Reading the interface between a nanobody and a DUF4431 protein

The surface covered by this nanobody consisted mostly of loops, with a few strand residues alongside. It offered exposed phenylalanines, a proline, neighboring histidines and some charged side chains. The target was a DUF4431 domain-containing protein from Betaproteobacteria, and the sequence used may represent just one domain of it.

Target sequence: MGIRIRVLSMSLASLFYLSANATNCLKYEPDVVALTGLLHRATFPGKPNFESVASGDEPETGFYLTLKQRICTQQDSGPDRQGHDSVNEVQLVLTPDQYDSLRPQIGKQVALRGQLFSSFTGHHHTDVLLRVTQ

Starting nanobody: QVQLQESGGGLVQAGGSLRLSCAASGYTSSIYGTGWYRQAPGKEREFVAAINSDGRTWYADSVKGRFTISRDNAKNTVYLQMNSLKPEDTAVYYCAATTRSGDKFDYWGQGTQVTVSS

Computed backbone of the complex, before any changes:
Amino acid sequence: MGIRIRVLSMSLASLFYLSANATNCLKYEPDVVALTGLLHRATFPGKPNFESVASGDEPETGFYLTLKQRICTQQDSGPDRQGHDSVNEVQLVLTPDQYDSLRPQIGKQVALRGQLFSSFTGHHHTDVLLRVTQ
Amino acid sequence: QVQLQESGGGLVQAGGSLRLSCAASGYTSSIYGTGWYRQAPGKEREFVAAINSDGRTWYADSVKGRFTISRDNAKNTVYLQMNSLKPEDTAVYYCAATTRSGDKFDYWGQGTQVTVSS
Repeated sequence: MGIRIRVLSMSLASLFYLSANATNCLKYEPDVVALTGLLHRATFPGKPNFESVASGDEPETGFYLTLKQRICTQQDSGPDRQGHDSVNEVQLVLTPDQYDSLRPQIGKQVALRGQLFSSFTGHHHTDVLLRVTQ
Repeated sequence: QVQLQESGGGLVQAGGSLRLSCAASGYTSSIYGTGWYRQAPGKEREFVAAINSDGRTWYADSVKGRFTISRDNAKNTVYLQMNSLKPEDTAVYYCAATTRSGDKFDYWGQGTQVTVSS
């Protein structure tokens, strides 16, 4: 019984668990993925320090997708390709036309397609971002 | 508009060191990340190292412990200190930068050749 067959000892189970789950993770660009979740606005601190709006940093408001199901991403080489084991929210990278098209969908479940990359600048407010293509 | 110019490449014996420089000019206040990539003949371009405006750094596994990326903001220059060089480090090294509007490295230099002889 048990995962576990996973299972065989506490330290092996830990290693086994990590190995078993890593192979199902999504790839970063150029792969196109489809994500489903709740579309919402969020505001985070922007320049100059990316630390606190209350302390004088510019607010940066954008669109975000709270995922219906958590995802993981595969580690690859590059600052924008760092693997993440458990992602429940992605910042959306949108063109002005896409922003206008999605604005009426705020507060609704949507399905979006695009390419993933990982956070590497202060403007990136989630661990993984989706550059929307559809 | 950002222009990037690499310098410091050359021929060096295995075990030696080189320091590459990437000087940025133009609208440099828009740069939020700078990285180094390399391409050897017949191979795909690969990531080497990057530094963002917060000073956070990233390294490819093949160079960790041997290469160090750093930045001099007064000179708008990013450096790659390459120590313990190996023949497999031989490549054209490219500097790249990302801006506020970019989610990728948008600007690239012309490249500088590094050749490591055994």

All structures and effects on binding described here came from a prediction model, with no laboratory test behind them. Residues are numbered sequentially along each chain, so the nanobody positions do not follow an antibody numbering scheme. Every swap was in the binder, and each mutant was built on, and compared with, the best design up to that point, called the parent.

In the starting model, binder residues F47, A50, W58 and F105 gathered around target P79, while W58, T98 and F105 lay against target F120. Binder N52 in CDR2 hydrogen bonded to the backbone of F120, and Y32 in CDR1 rested on target F50, T121 and H123. In CDR3, D103 formed a salt bridge with target R131, and K104 formed one with target E29.

The mutant T98V+G102F+K104R, with all its swaps in CDR3, was likely a better binder than the starting design. Valine kept the threonine's contact with target F120 while replacing a hydroxyl with a methyl, a reasonable match for an aromatic ring. G102 had made no lasting contact, whereas F102 lay against target E60 and H123 and hydrogen bonded through its backbone to H124. R104 retained the salt bridge to target E29, stayed near the like charge of R131, and added contact with F117. Elsewhere, binder Y32 left target F50 and W58 left Q82. The added packing may have helped, but no single swap could be credited. All three were carried forward.

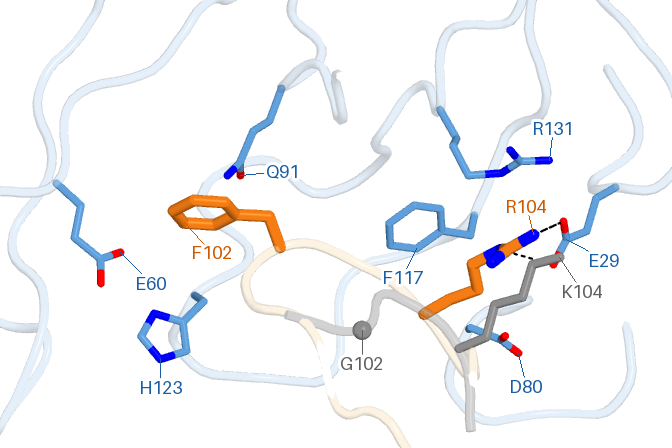
K104R and G102F near target E29, E60, F117, H123 and R131, with old side chains in gray, new ones in orange and target residues in blue. These views use one predicted model apiece and draw its polar contacts as dashes; the text follows the consensus of the predictions, so the two can differ.

What G33M did, basically, was reduce predicted binding sharply. This CDR1 glycine had no regular contact with the target, and with methionine in its place the model could not settle on a reliable complex. A long side chain needs room that glycine does not, so crowding was possible, but there were no trustworthy contacts to confirm it. The parent stayed.

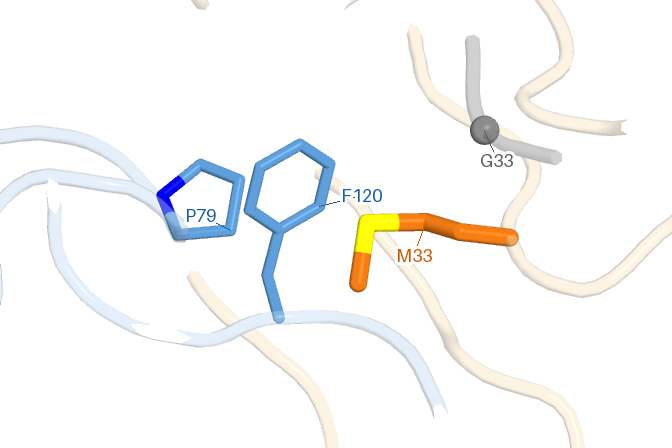
G33M shown with target P79 and F120.

The R104Y variant was predicted to bind less tightly than the parent. Tyrosine turned the salt bridge with target E29 into a hydrogen bond and lay against E29 and D80, giving up arginine's contacts with F117 and R131. Binder D103 recovered a salt bridge to target R131, but F102 lost its backbone bond to H124. A neutral ring was probably a poor substitute for a long, positive side chain beside these acidic residues, and the swap was dropped.

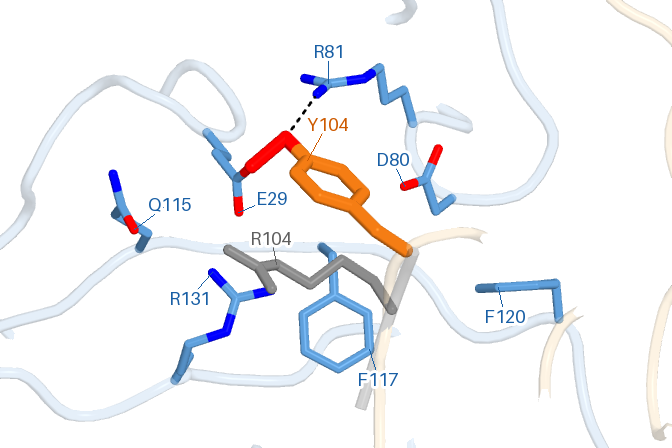
R104Y among target E29, D80, F117 and R131.

Computed binding after Y32W+N52D+R104K was far worse than that of the parent. In the parent, Y32 touched target T121 and H123, N52 bonded to the backbone of F120, and R104 paired with E29. The mutant yielded no dependable pose. Tryptophan added bulk and aspartate removed an amide hydrogen bond donor, so either might have been disruptive, while lysine only restored the starting residue. The blame could not be apportioned, and none was kept.

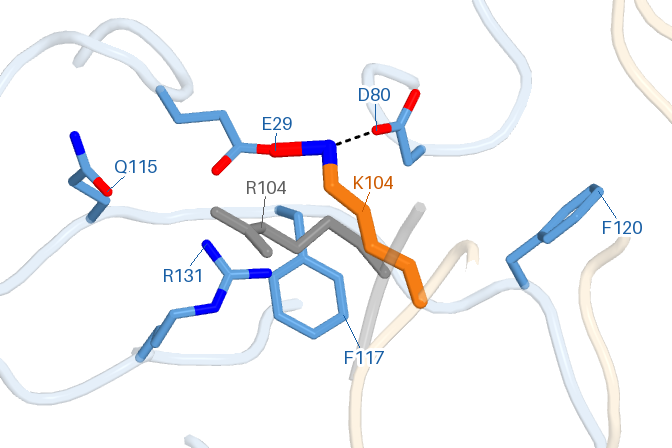
R104K with target E29, D80, F117 and R131.

The binder bearing V98L underperformed the parent in the prediction. Leucine sat against target F120 just as valine had, but its surroundings changed. Binder Y32 gained a hydrogen bond to target H123, W58 reached Q82 and F102 reached V93, while D103 lost its backbone bond to H124 and R104 left F117. The longer side chain may have nudged CDR3 out of place, although this mix of gains and losses gave no clear explanation. Valine was retained.

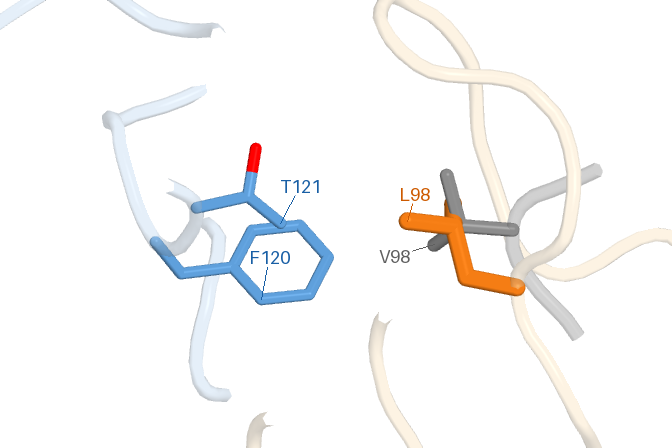
V98L beside target F120 and T121.

The binder with R104G was expected to bind less avidly than the parent. Removing the side chain erased the salt bridge to target E29 and left only glancing contact with F117, F120 and R131. Binder D103 again picked up a salt bridge with target R131. Relieving the repulsion between the two arginines apparently did not repay what R104 had supplied, so it remained.

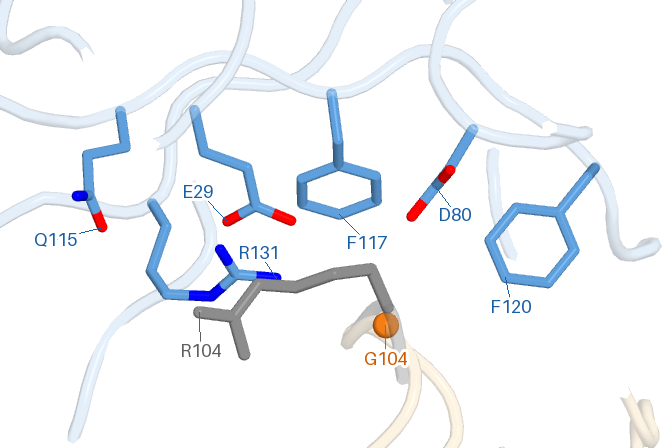
R104G with target E29, F117, F120 and R131.

The mutant N52D+V98I+F105W was likely a much poorer binder than the parent. All three original residues had met target F120, N52 by a hydrogen bond and V98 and F105 by packing, with F105 also covering P79. No credible complex emerged after the swaps. Enlarging two side chains around one ring while adding a charge nearby may have been too much. N52D had now appeared in two mutants without a reliable pose, which made it suspect without isolating it. The parent was unchanged.

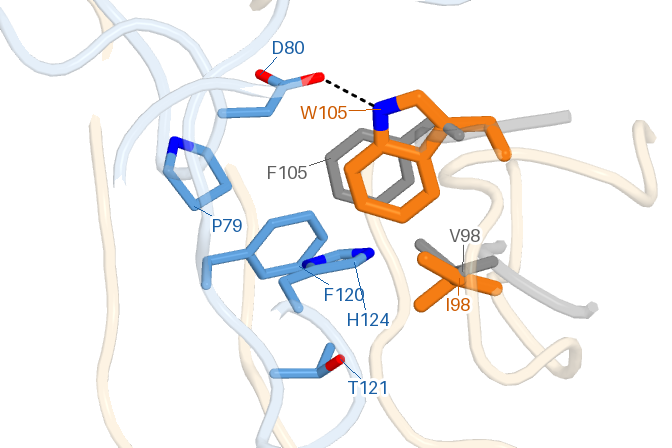
F105W and V98I around target P79, F120 and T121.

What S101A did was boost predicted binding. The CDR3 serine had made no consistent contact, whereas alanine rested against target H123. A hydroxyl is costly to remove from water unless it finds a partner, so a plain methyl plausibly suited the histidine ring better. Because this swap came alone, the gain could be assigned to it, and the mutant became the parent.

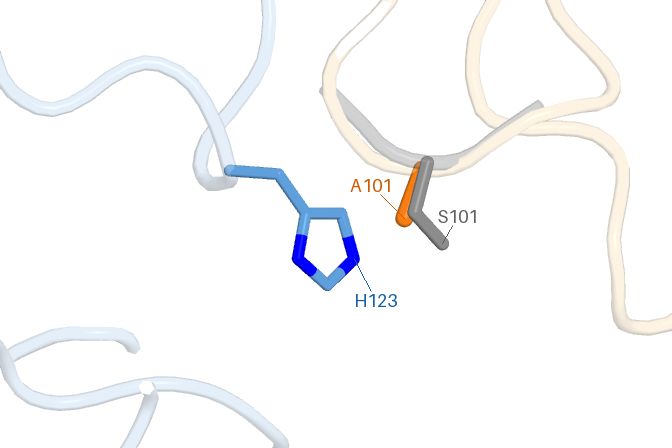
S101A next to target H123.

The S29Q+Y32F+F102L variant was modelled as binding less tightly than the new parent. In CDR1, S29 had only brushed target K47 and glutamine found no stable partner, while F32 preserved tyrosine's contacts with T121 and H123. The clearest change was at binder position 102, where leucine still touched target H123 but lost both E60 and the backbone bond to H124. That loss was a plausible contributor, though it was not tested separately. The swaps were discarded.

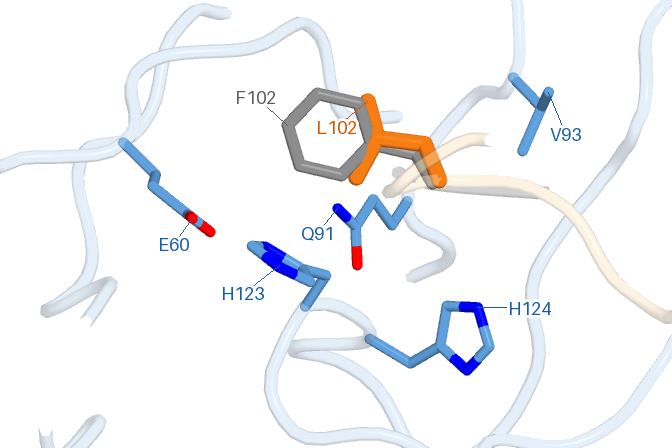
F102L with target E60, V93, H123 and H124.

Predicted binding after N52Y+D103N was far worse than that of the parent. Binder N52 had bonded to the backbone of target F120, and the backbone of D103 to target H124. The mutant could not be placed on the target with confidence. Tyrosine was much bulkier than asparagine, and D103N removed a negative charge near target R131. Either could have mattered, and neither was carried forward.

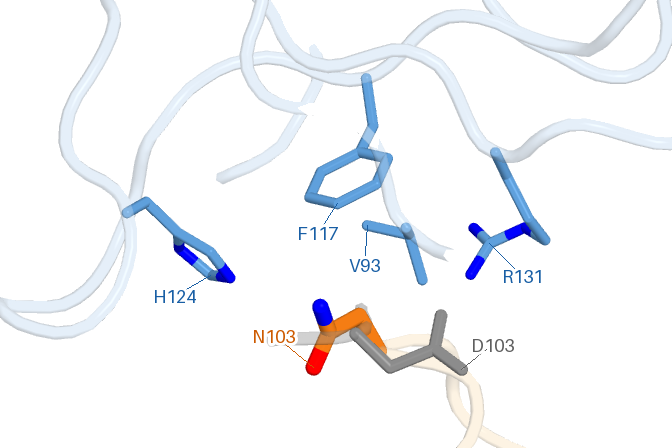
D103N near target V93, F117, H124 and R131.

The binder bearing S29Q+D54S+F102I underperformed the parent in the model. Q29 again lost serine's faint touch on target K47, and CDR2 position 54 had no persistent contact with either side chain. Isoleucine at 102 kept target H123 and the backbone bond to H124, and exchanged E60 for V93. The contacts did not explain the decline well. This mutant shared both S29Q and the loss of the F102 ring with an earlier one, so those effects remained entangled. The parent stood.

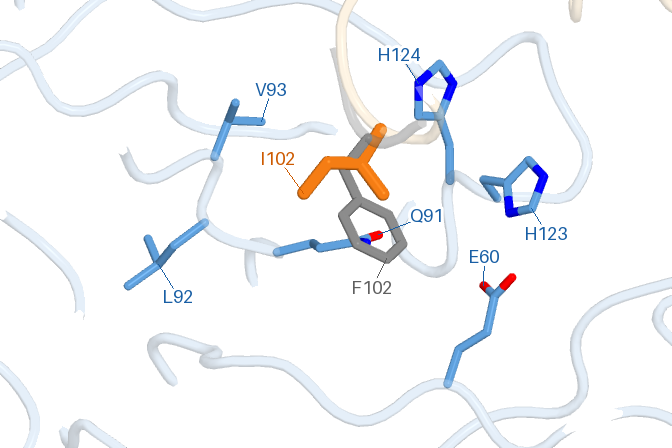
F102I with target E60, V93, H123 and H124.

The binder with G33M, now on the parent containing A101, was expected to bind less avidly than that parent. This time a pose was obtained, and methionine reached target P79 and F120, which glycine had not. CDR3 adjusted, however. Binder F102 and D103 lost their backbone bonds to target H124 and R104 stopped packing against R131, while A101 gained a backbone bond to H124 and F102 touched V93. Methionine seemed chemically suited to the nonpolar patch but hard to accommodate with this CDR3, and it was not kept.

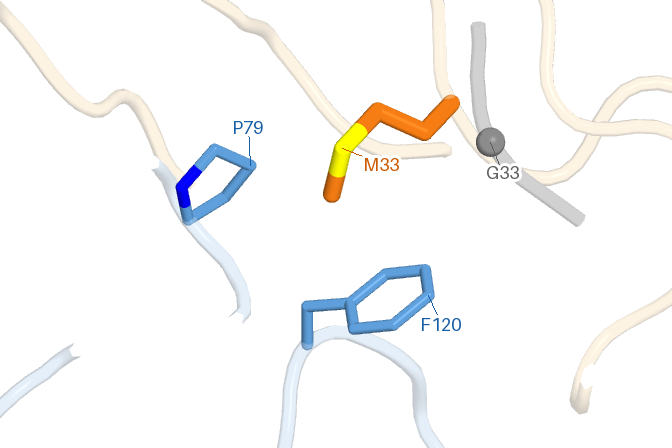
G33M in the A101 background, with target P79 and F120.

The mutant N52W+A101L+F102Q was likely a far poorer binder than the parent. The nanobody shifted on the target. W52 kept a hydrogen bond to the backbone of target F120 and added packing on P79 and F120, L101 moved from H123 to F50, and Q102 traded phenylalanine's contacts for a backbone bond to T121. Binder D103 switched its backbone bond from target H124 to R131, Y32 left H123, and W58 left F120. The new contacts apparently did not make up for those displaced, though no one swap could be blamed. The parent was retained.

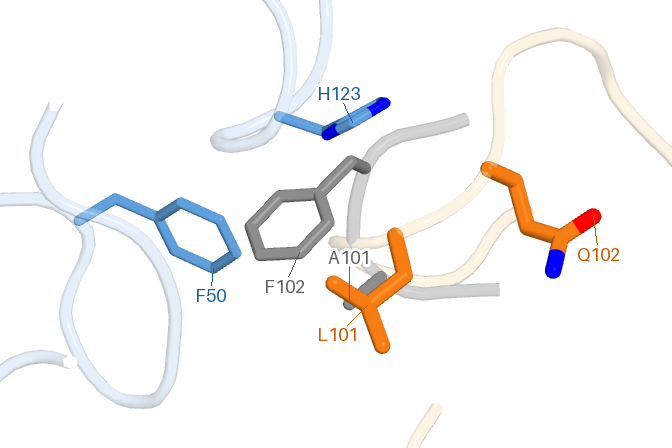
F102Q and A101L with target F50 and H123, the old binder laid onto the new pose.

What G33M+F102G did was improve predicted binding. The pose shifted here too, with M33 lying against target P79 and F120. Position 102, back to its original glycine, gave up packing on target E60 and H123 but made backbone hydrogen bonds to both T121 and H124. Binder V98 gained target T121, and R100 gained N49 and F50. In exchange, binder Y32 left target H123, W58 left F120, and N52 lost its bond to the F120 backbone.

Since G33M alone had fared worse on the same parent, F102G made the difference in the presence of methionine. Glycine probably let CDR3 settle against the target loop in a way compatible with M33. Whether F102G would have helped alone was not tested. Both swaps were carried forward.

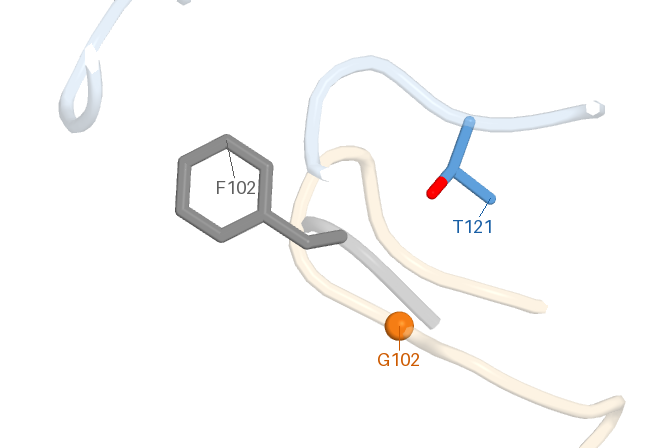
F102G near target T121, with the old binder laid onto the new pose.

The R104Y variant of this parent was predicted to bind much less tightly. In the shifted pose, R104 lay along target R131 despite their like charges and no longer bridged to E29. Tyrosine instead hydrogen bonded to target E29 and D80 and packed against D80 and F120. Binder D103 lost its bond to R131, gained one to H123 and now held H124 through its backbone, while R100 left target N49. Tyrosine's own new bonds thus seemed to come at the expense of the surrounding CDR3 arrangement. Arginine stayed.

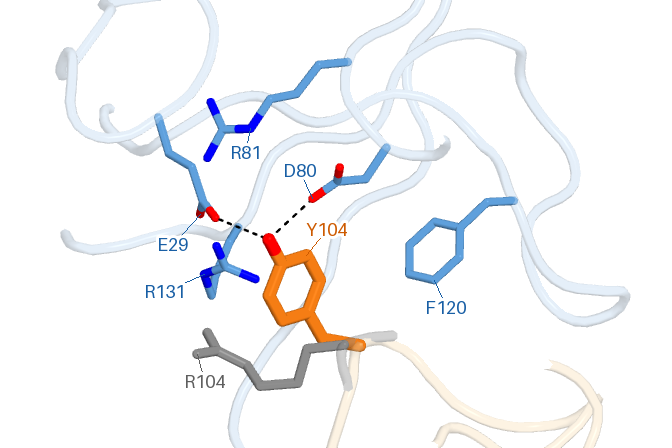
R104Y in the M33 background, with target E29, D80, F120 and R131.

Computed binding after G102H+R104Q+F105W was worse than that of the parent. H102 preserved the backbone bonds to target T121 and H124, and W105 covered P79 and F120 as phenylalanine had. Q104 only grazed target F120 and R131, losing arginine's packing. That loss fitted the other results at position 104, but the two larger rings could also have contributed. These swaps were not adopted.

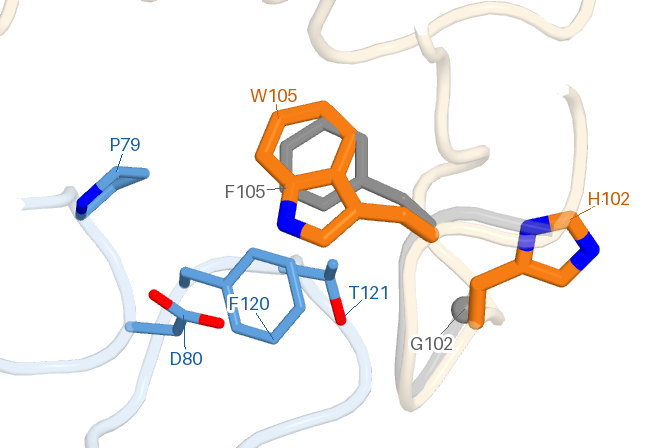
G102H and F105W with target P79, F120 and T121.

The best design overall was therefore the one produced by G33M+F102G, which differed from the start by G33M+T98V+S101A+K104R. It was predicted to bind far better than the starting nanobody, and its interface was modelled with confidence.

Final nanobody: QVQLQESGGGLVQAGGSLRLSCAASGYTSSIYMTGWYRQAPGKEREFVAAINSDGRTWYADSVKGRFTISRDNAKNTVYLQMNSLKPEDTAVYYCAAVTRAGDRFDYWGQGTQVTVSS

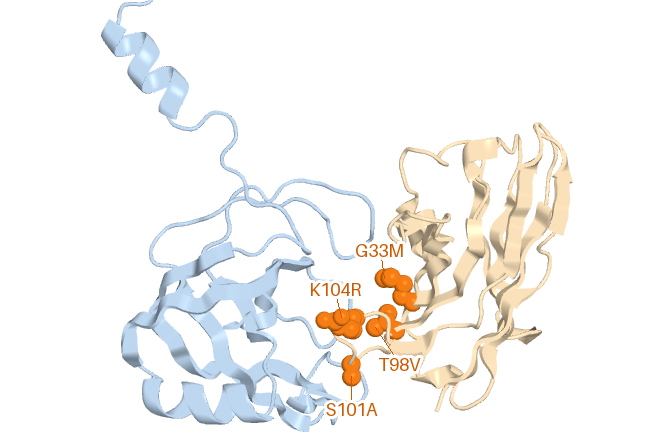
The whole final complex, with the target in pale blue, the binder in pale orange and side chains that differ from the start as orange spheres.

Taken together, the predictions favored nonpolar cover for target P79 and F120. Binder M33 and F105 touched both, framework F47 joined A50 and W58 around P79, and a compact V98 met F120 and T121. They also favored a CDR3 lying closely along target T121 to H124, held largely by backbone hydrogen bonds from R100 and G102, with Y32 against T121. A small, nonpolar A101 joined R100 on target F50, D103 bonded to H124 and R131, and a long, positive R104 lay along R131.

The predictions argued against leucine at binder position 98, tyrosine or glycine at 104, and methionine at 33 while phenylalanine occupied 102. Every mutant that replaced N52 also fared far worse, though always in company with other swaps, so keeping asparagine was the cautious choice. Above all, the models favored side chains that fitted together, since added contacts often came with poorer predicted binding when the neighboring CDR3 contacts were disturbed.